# Nanobody variants against a Sulfitobacter RNase NYN domain-containing protein

The surface covered by the modelled nanobody comprised a β-strand, parts of the surrounding helices and loops, and the amino terminus of the target, an RNase NYN domain-containing protein from Sulfitobacter. Every structure and effect reported here was computed rather than measured.

Target sequence: MKPNLLIDGSNVLFWVGNKPQADIPALVTRALVARRFIPAVYFDNSIFLHMQQDLIDQLATLAHVVIAPAGTPADALLLEASGQGRRQIVSNDRFRAWRTQHPALQAKWLVTGRIEKGGRASFSKKLKPALL

Starting nanobody (VHH) sequence: QVQLVESGGGLVQAGGSLRLSCAASGRTSGTSAMGWFRRAPGKEREFVATILWSRGSTFYTDSVKGRFTISRDHAKNTVSLQMNSLRPEDTAVYYCAALLVIILNAIPQDVDYWGQGTRVTVSA

This is the structural model for those sequences.
């Protein structure tokens, strides 16, 4: 099935403590799948430094997992896949460094989030309901 | 810009084995992953297996885990699929696929280059 939501996995990796937490991408992905989304999760090639292969494999059972080749920023692939906002991006990054290449980028395409004290993922009101 | 040529398909009895091979030529330096998809009669193409070209990491659809093995040969620019313990449900046209971007749970829309397909028939 085609993905209908994009997750900035490299950003989400740092949502707890501003350091890589290998279990957070799956936690965020499960929360979005539970809301009936079909996610695609994007990582920089450096993900192999932060997540063991078995955790990456487990994440791939929940969602499309896209890993940028060395030398290609995952943000470039992610912004292209958004299709000018056709698919929202879950990220706390505002992508300011990408405004020259993506001058039409709008804040409403971006869904921010966090991990609550109880360990649940929550998302900004910008997140539109999944379409059936 | 990348040409993919499959070989090794055929007719085999259930429980048997086949080895598929895919030779890549042309501008292959941009390929990050290669893999196999299959199309059973009346069904859509589905993911079977992927291998990351540089790292050699492999990923399989659940129904083939433990039975199929994907491998690559850098010198020959080939990827192979060893299919053991074949079942009638494995009957399909098998397509070699090349991806410029690593995608682990890929769908057909993610594939950048396709081979022509090789038919595998598993008889009861």
């Amino acid at each position: 099935m085609k993905p209908n939501l994009l997750i900035d996995g490299s950003n989400v990796l740092f949502w707890v403590g501003n350091k890589p937490q290998a279990d957070i991408p799956a936690l965020v992905t499960r929360a979005l799948v539970a809301r009936r989304f079909i996610p695609a999760v994007y990582f920089d090639n450096s993900i192999f430094l932060h997540m063991q292969q078995d955790l990456i494999d487990q994440l791939a059972t929940l969602a499309h997992v896209v890993i940028a080749p060395a030398g290609t920023p995952a943000d470039a692939l992610l912004l292209e896949a958004s299709g000018q906002g056709r698919r929202q991006i879950v990220s706390n990054d505002r992508f300011r460094a990408w405004r020259t290449q993506h001058p039409a980028l709008q804040a409403k395409w971006l869904v921010t989030g966090r991990i609550e004290k109880g360990g649940r993922a929550s998302f900004s009101k910008k997140l539109k309901p999944a379409l059936l | 810009q990348v040409q993919l040529v499959e070989s090794g398909g055929g007719l085999v009895q259930a429980g048997g084995s086949l080895r598929l091979s895919c030779a890549a030529s042309g501008r292959t330096s941009g390929t990050s992953a290669m893999g196999w998809f299959r199309r059973a009669p009346g069904k859509e193409r589905e993911f079977v297996a992927t291998i990351l070209w540089s790292r050699g990491s492999t990923f399989y659809t659940d129904s083939v885990k433990g039975r199929f093995t994907i491998s690559r040969d850098h010198a020959k620019n080939t990827v192979s699929l060893q299919m053991n313990s074949l079942r009638p449900e494995d009957t399909a046209v098998y397509y070699c696929a090349a991806l410029l971007v690593i995608i682990l749970n890929a769908i057909p829309q993610d594939v950048d280059y396709w081979g022509q397909g090789t038919r595998v028939t598993v008889s009861a």

Each variant added one mutation to the running best, initially the starting design, for which no binding pose could be reliably predicted. Mutations lay in the binder's complementarity-determining regions (CDRs). Numbering is sequential along each chain and follows no antibody scheme.

## 1. Position 55 in CDR2

With phenylalanine in place of Arg55, the nanobody was predicted to bind worse. The mutation exchanged a flexible, positively charged side chain for an aromatic ring. Neither version had a dependable pose, so contacts could not explain the decline, and the starting design was kept.

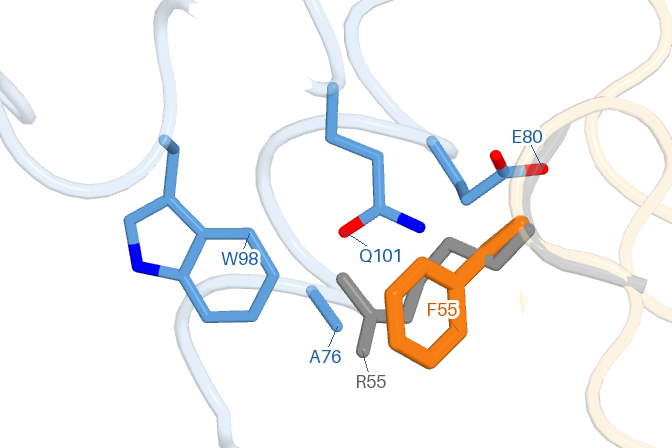
Phenylalanine (orange) in place of Arg55 (gray), with the old binder laid onto the new pose and target Ala76, Glu80, Trp98 and Gln101 in blue. Dashes in these pictures mark polar contacts in a single prediction; some don't hold up in repeat predictions, and the text doesn't count them.

## 2. Position 104 in CDR3

Glutamine in place of Leu104 reduced predicted binding. A polar amide replaced a hydrophobic side chain of similar size, but the binder's placement was uncertain both before and after, leaving the cause unresolved. Leucine was retained.

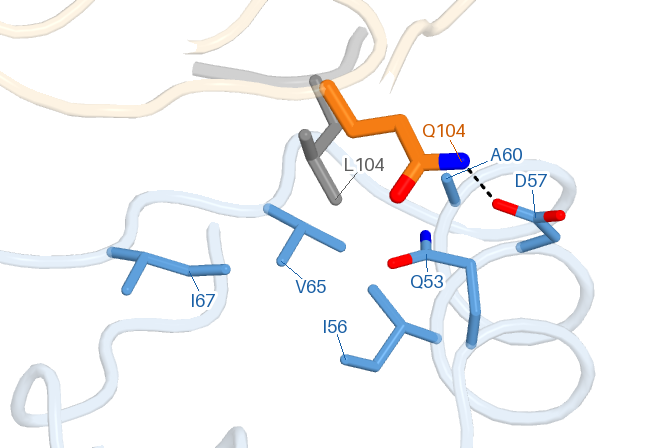
Glutamine in place of Leu104, with target Gln53, Ile56, Asp57, Ala60, Val65 and Ile67.

## 3. Position 103 in CDR3

The form with valine in place of Ile103 was predicted to perform better than the running best. The previously uncertain complex now adopted a defined pose, with Val103 resting against target Val66. Valine keeps the branched, hydrophobic character of isoleucine with one carbon fewer, which may have let CDR3 fit more closely against the target strand. This variant became the running best.

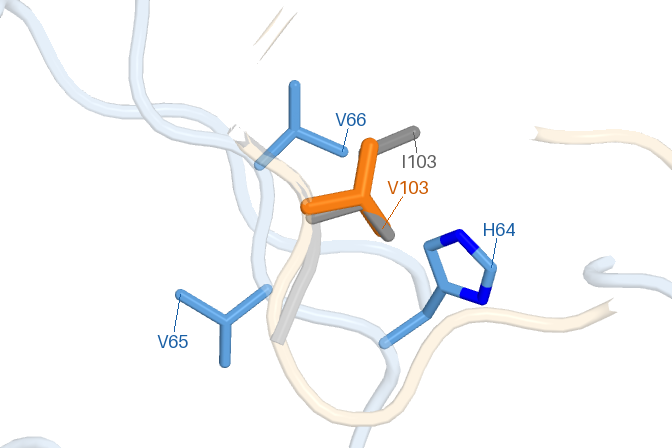
Valine in place of Ile103, with target His64, Val65 and Val66.

## 4. Position 32 in CDR1

With isoleucine in place of Ser32, computed affinity came out behind that of the running best. Serine had only grazed target Pro69, and after the mutation the binder could no longer be placed reliably. A bulky hydrophobic group may have been hard to accommodate here, and serine stayed.

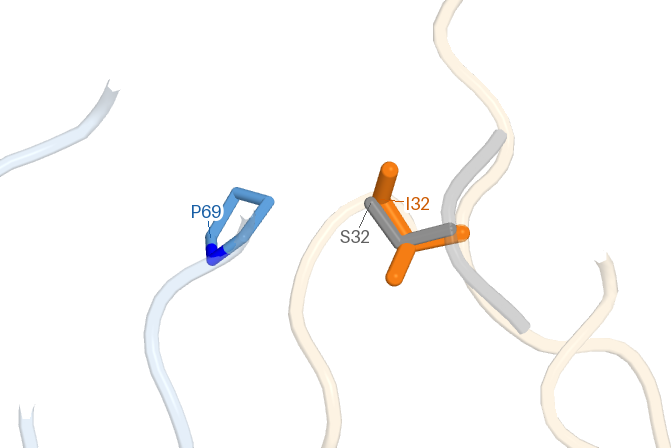
Isoleucine in place of Ser32, with target Pro69.

## 5. Position 59 in CDR2

With lysine in place of Phe59, predicted affinity moved downward. The phenylalanine ring had lain against Gln53 and Asp57 on a target helix, whereas the lysine variant had no well-defined pose. Although lysine could in principle pair with the aspartate, the result suggested that a broad ring suited this surface better. Phenylalanine was kept.

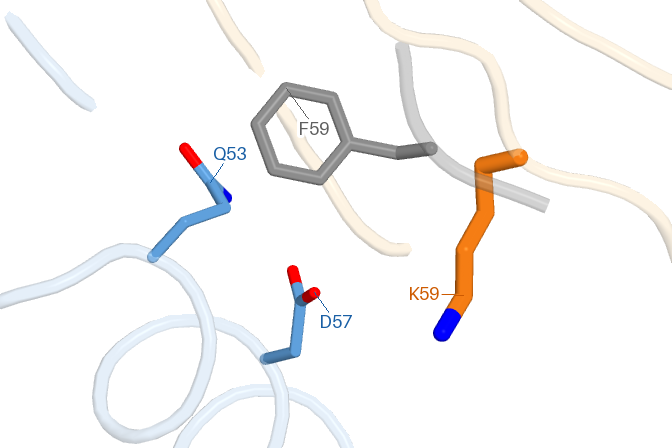
Lysine in place of Phe59, with target Gln53 and Asp57.

## 6. Position 100 in CDR3

The variant with lysine in place of Leu100 was a better predicted binder than the running best. Both side chains made only marginal contact with target Pro69, and the differences appeared elsewhere. The backbone of binder Asn105 gained a hydrogen bond to target His64, and binder Ile107 met target Lys2. Meanwhile, packing was lost between binder Phe59 and target Asp57, and between binder Asn105 and target Ala60. The benefit was therefore probably indirect, perhaps a shift in how CDR3 sat. Lys100 was carried forward.

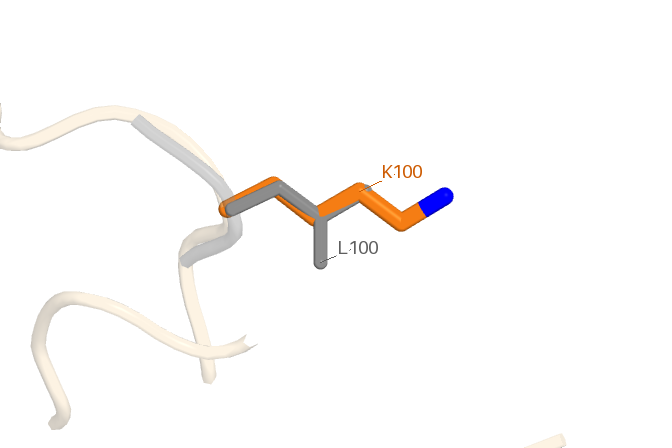
Lysine in place of Leu100, with no target residue near enough to be drawn.

## 7. Position 105 in CDR3

With serine in place of Asn105, the nanobody was expected to bind worse. Asparagine had formed a hydrogen bond to the backbone of target Ala60, while its own backbone bonded to target His64. Serine bonded to the backbones of target Ala60 and Ala63 but lost the His64 link. Its shorter reach may have drawn the loop out of position, and asparagine was retained.

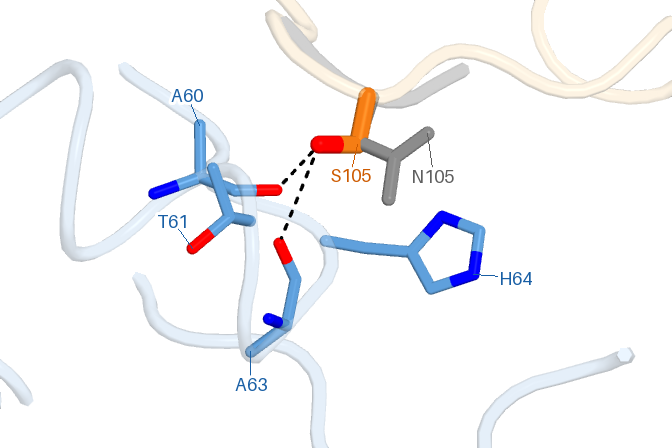
Serine in place of Asn105, with target Ala60, Thr61, Ala63 and His64.

## 8. Position 32 in CDR1

Tryptophan in place of Ser32 weakened modelled binding. Serine's glancing contact with target Pro69 gave way to no persistent target contact, despite the much larger side chain. Together with the isoleucine result, this suggested that hydrophobic bulk was poorly tolerated here. The mutation was set aside.

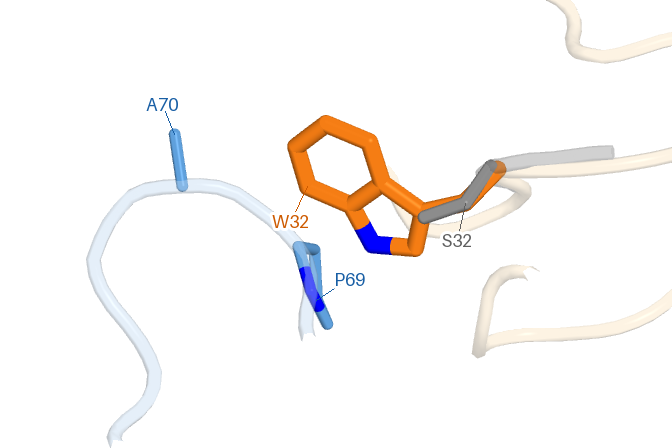
Tryptophan in place of Ser32, with target Pro69 and Ala70.

## 9. Position 52 in CDR2

The form with asparagine in place of Leu52 was predicted to perform far better than the running best. Leucine had packed against target Phe48, which asparagine merely brushed. However, binder Ser57 now met target Gln53 and binder Phe59 regained target Asp57, while binder Ile107 lost contact with target His64. Giving up one hydrophobic contact may have allowed the rest of CDR2 to settle onto the target helix. Asn52 joined the running best.

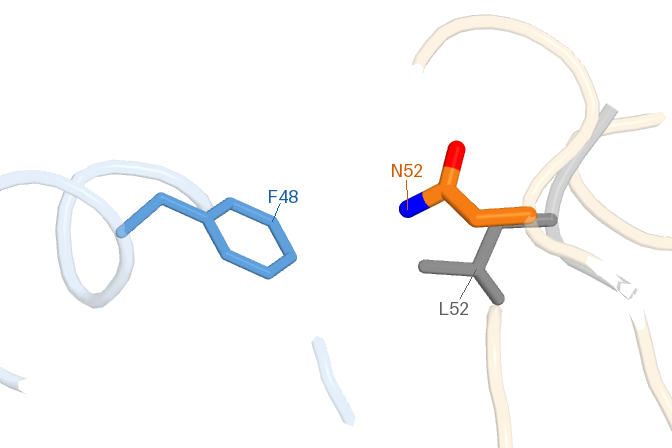
Asparagine in place of Leu52, with target Phe48.

## 10. Position 105 in CDR3

With isoleucine in place of Asn105, predicted affinity came out far behind. The backbone bond to target His64 survived, but the nonpolar side chain could not supply the hydrogen bond to target Ala60. Binder Leu104 also lost its main-chain hydrogen bond with target Val65, and binder Ser57 and Ile107 parted from target Gln53 and Lys2, respectively.

New packing of binder Val101, Leu104 and Ile107 against target Val66, Ile56 and His64, respectively, did not compensate. Asparagine appeared to hold CDR3 in register with the target strand, and it was kept.

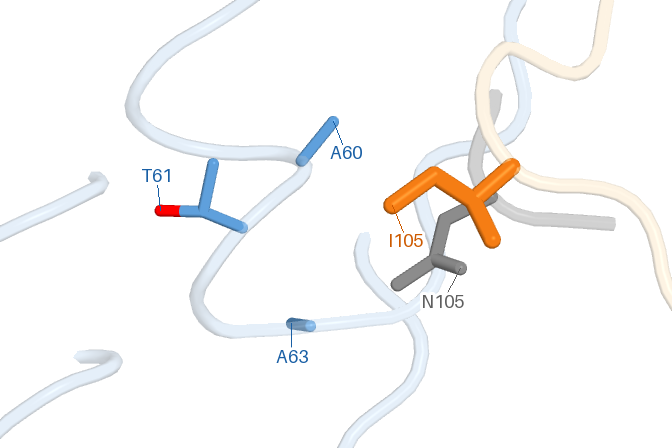
Isoleucine in place of Asn105, with target Ala60, Thr61 and Ala63.

## 11. Position 55 in CDR2

With glycine in place of Arg55, computed affinity moved sharply downward. Arginine had lain against target Phe48, as its long chain and flat, charged tip often do with aromatic rings. Glycine made no lasting target contact and may also have loosened the loop. Contacts gained by binder Val101 with target Val66 and by binder Ile107 with target His64 did not offset the loss, so arginine stayed.

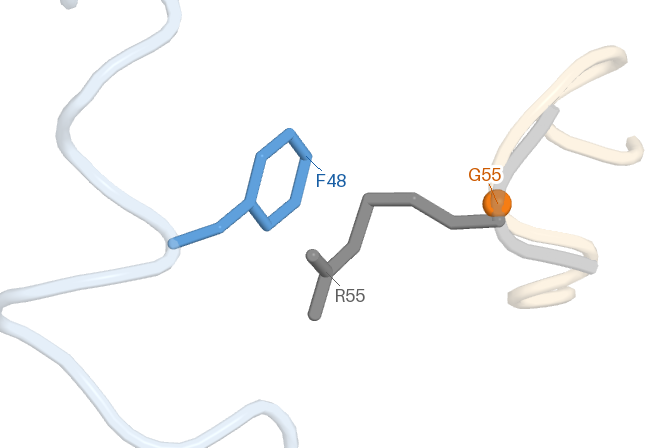
Glycine in place of Arg55, with target Phe48.

## 12. Position 57 in CDR2

The variant with glycine in place of Ser57 was a worse predicted binder than the running best. Serine's contact with target Gln53 disappeared, although binder Val101 again picked up target Val66. Even this small polar side chain seemed to help seat CDR2 on the helix, and it was retained.

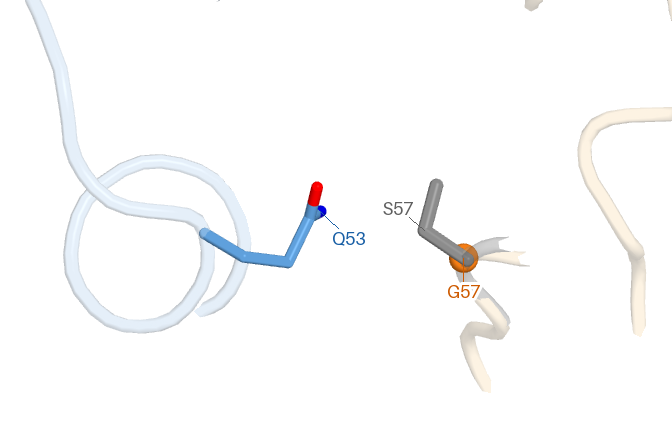
Glycine in place of Ser57, with target Gln53.

## 13. Position 102 in CDR3

With leucine in place of Ile102, the nanobody was predicted to bind better. Both residues packed against target Ile67 and shared a main-chain hydrogen bond with it, so the contacts did not explain the gain. Moving the side-chain branch farther from the backbone may have eased the fit. Leu102 was carried forward.

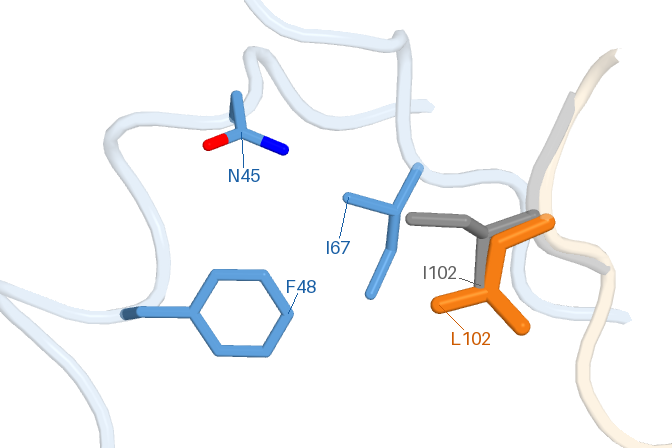
Leucine in place of Ile102, with target Asn45, Phe48 and Ile67.

## 14. Position 32 in CDR1

Asparagine in place of Ser32 left predicted binding about as it was. Asparagine made fuller contact with target Pro69 than serine had, without evident benefit. The position appeared to accept modest polar side chains more readily than large hydrophobic ones. The running best kept serine.

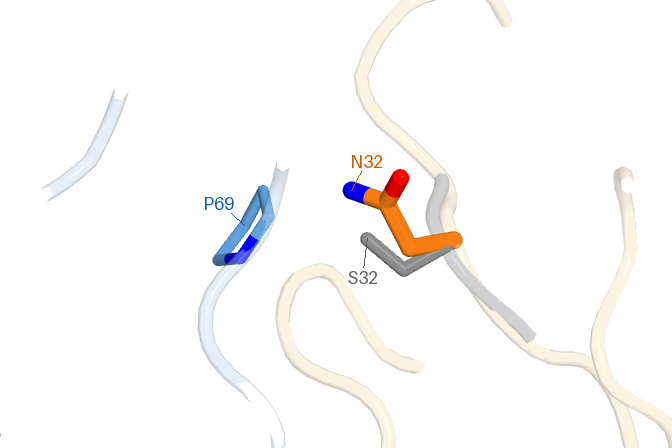
Asparagine in place of Ser32, with target Pro69.

## 15. Position 101 in CDR3

The form with isoleucine in place of Val101 was predicted to perform on a par with the running best. Valine had contacted target Pro69 and Leu77, whereas isoleucine kept only Leu77. Either branched hydrophobic residue seemed adequate, and valine was retained.

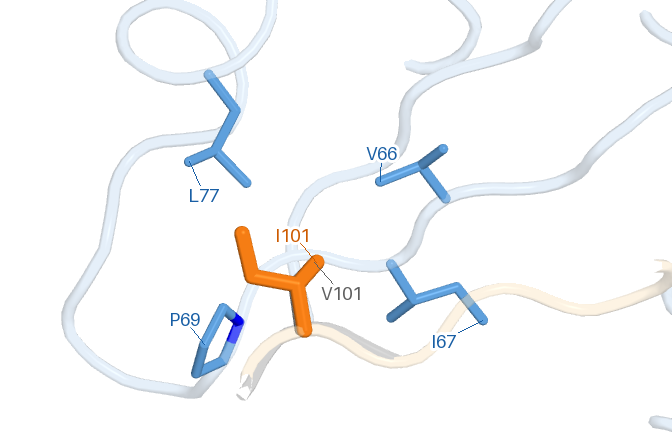
Isoleucine in place of Val101, with target Val66, Ile67, Pro69 and Leu77.

## The best design

Variant 13 was the best overall, combining asparagine in place of Leu52, lysine in place of Leu100, leucine in place of Ile102 and valine in place of Ile103. It was predicted to bind far better than the starting design, and its interface was modelled with confidence.

Final sequence: QVQLVESGGGLVQAGGSLRLSCAASGRTSGTSAMGWFRRAPGKEREFVATINWSRGSTFYTDSVKGRFTISRDHAKNTVSLQMNSLRPEDTAVYYCAALKVLVLNAIPQDVDYWGQGTRVTVSA

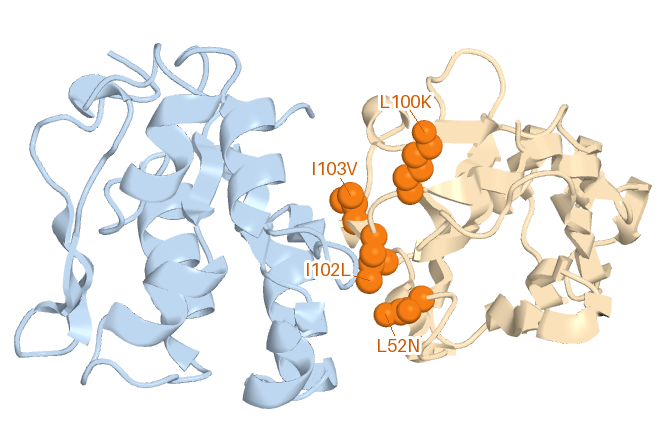
The whole final complex, with the target in pale blue, the binder in pale orange and the side chains that differ from the start as orange spheres.

## What the target wants from a binder

The predictions favored a CDR3 that ran along the target strand, with main-chain hydrogen bonds from binder Leu102 to target Ile67 and from binder Leu104 to target Val65. Aliphatic side chains suited binder positions 101 to 104: valine or isoleucine against target Leu77, leucine against Ile67, valine against Val66, and leucine against Ala60 and Val65. Binder Asn105 ended this stretch with hydrogen bonds to target Ala60 and His64, while binder Ile107 and Gln109 rested on target Lys2.

In CDR2, the predictions favored Arg55 against target Phe48, Ser57 hydrogen-bonded to target Gln53, and the Phe59 ring over target Asp57 and Ala60. Polar residues did better than leucine at binder positions 52 and 100, apparently through contacts made elsewhere.

The mutations to avoid were, above all, isoleucine at binder position 105 and glycine at 55. The predictions also disfavored serine at 105, phenylalanine at 55, glycine at 57, lysine at 59, glutamine at 104 and hydrophobic bulk at 32.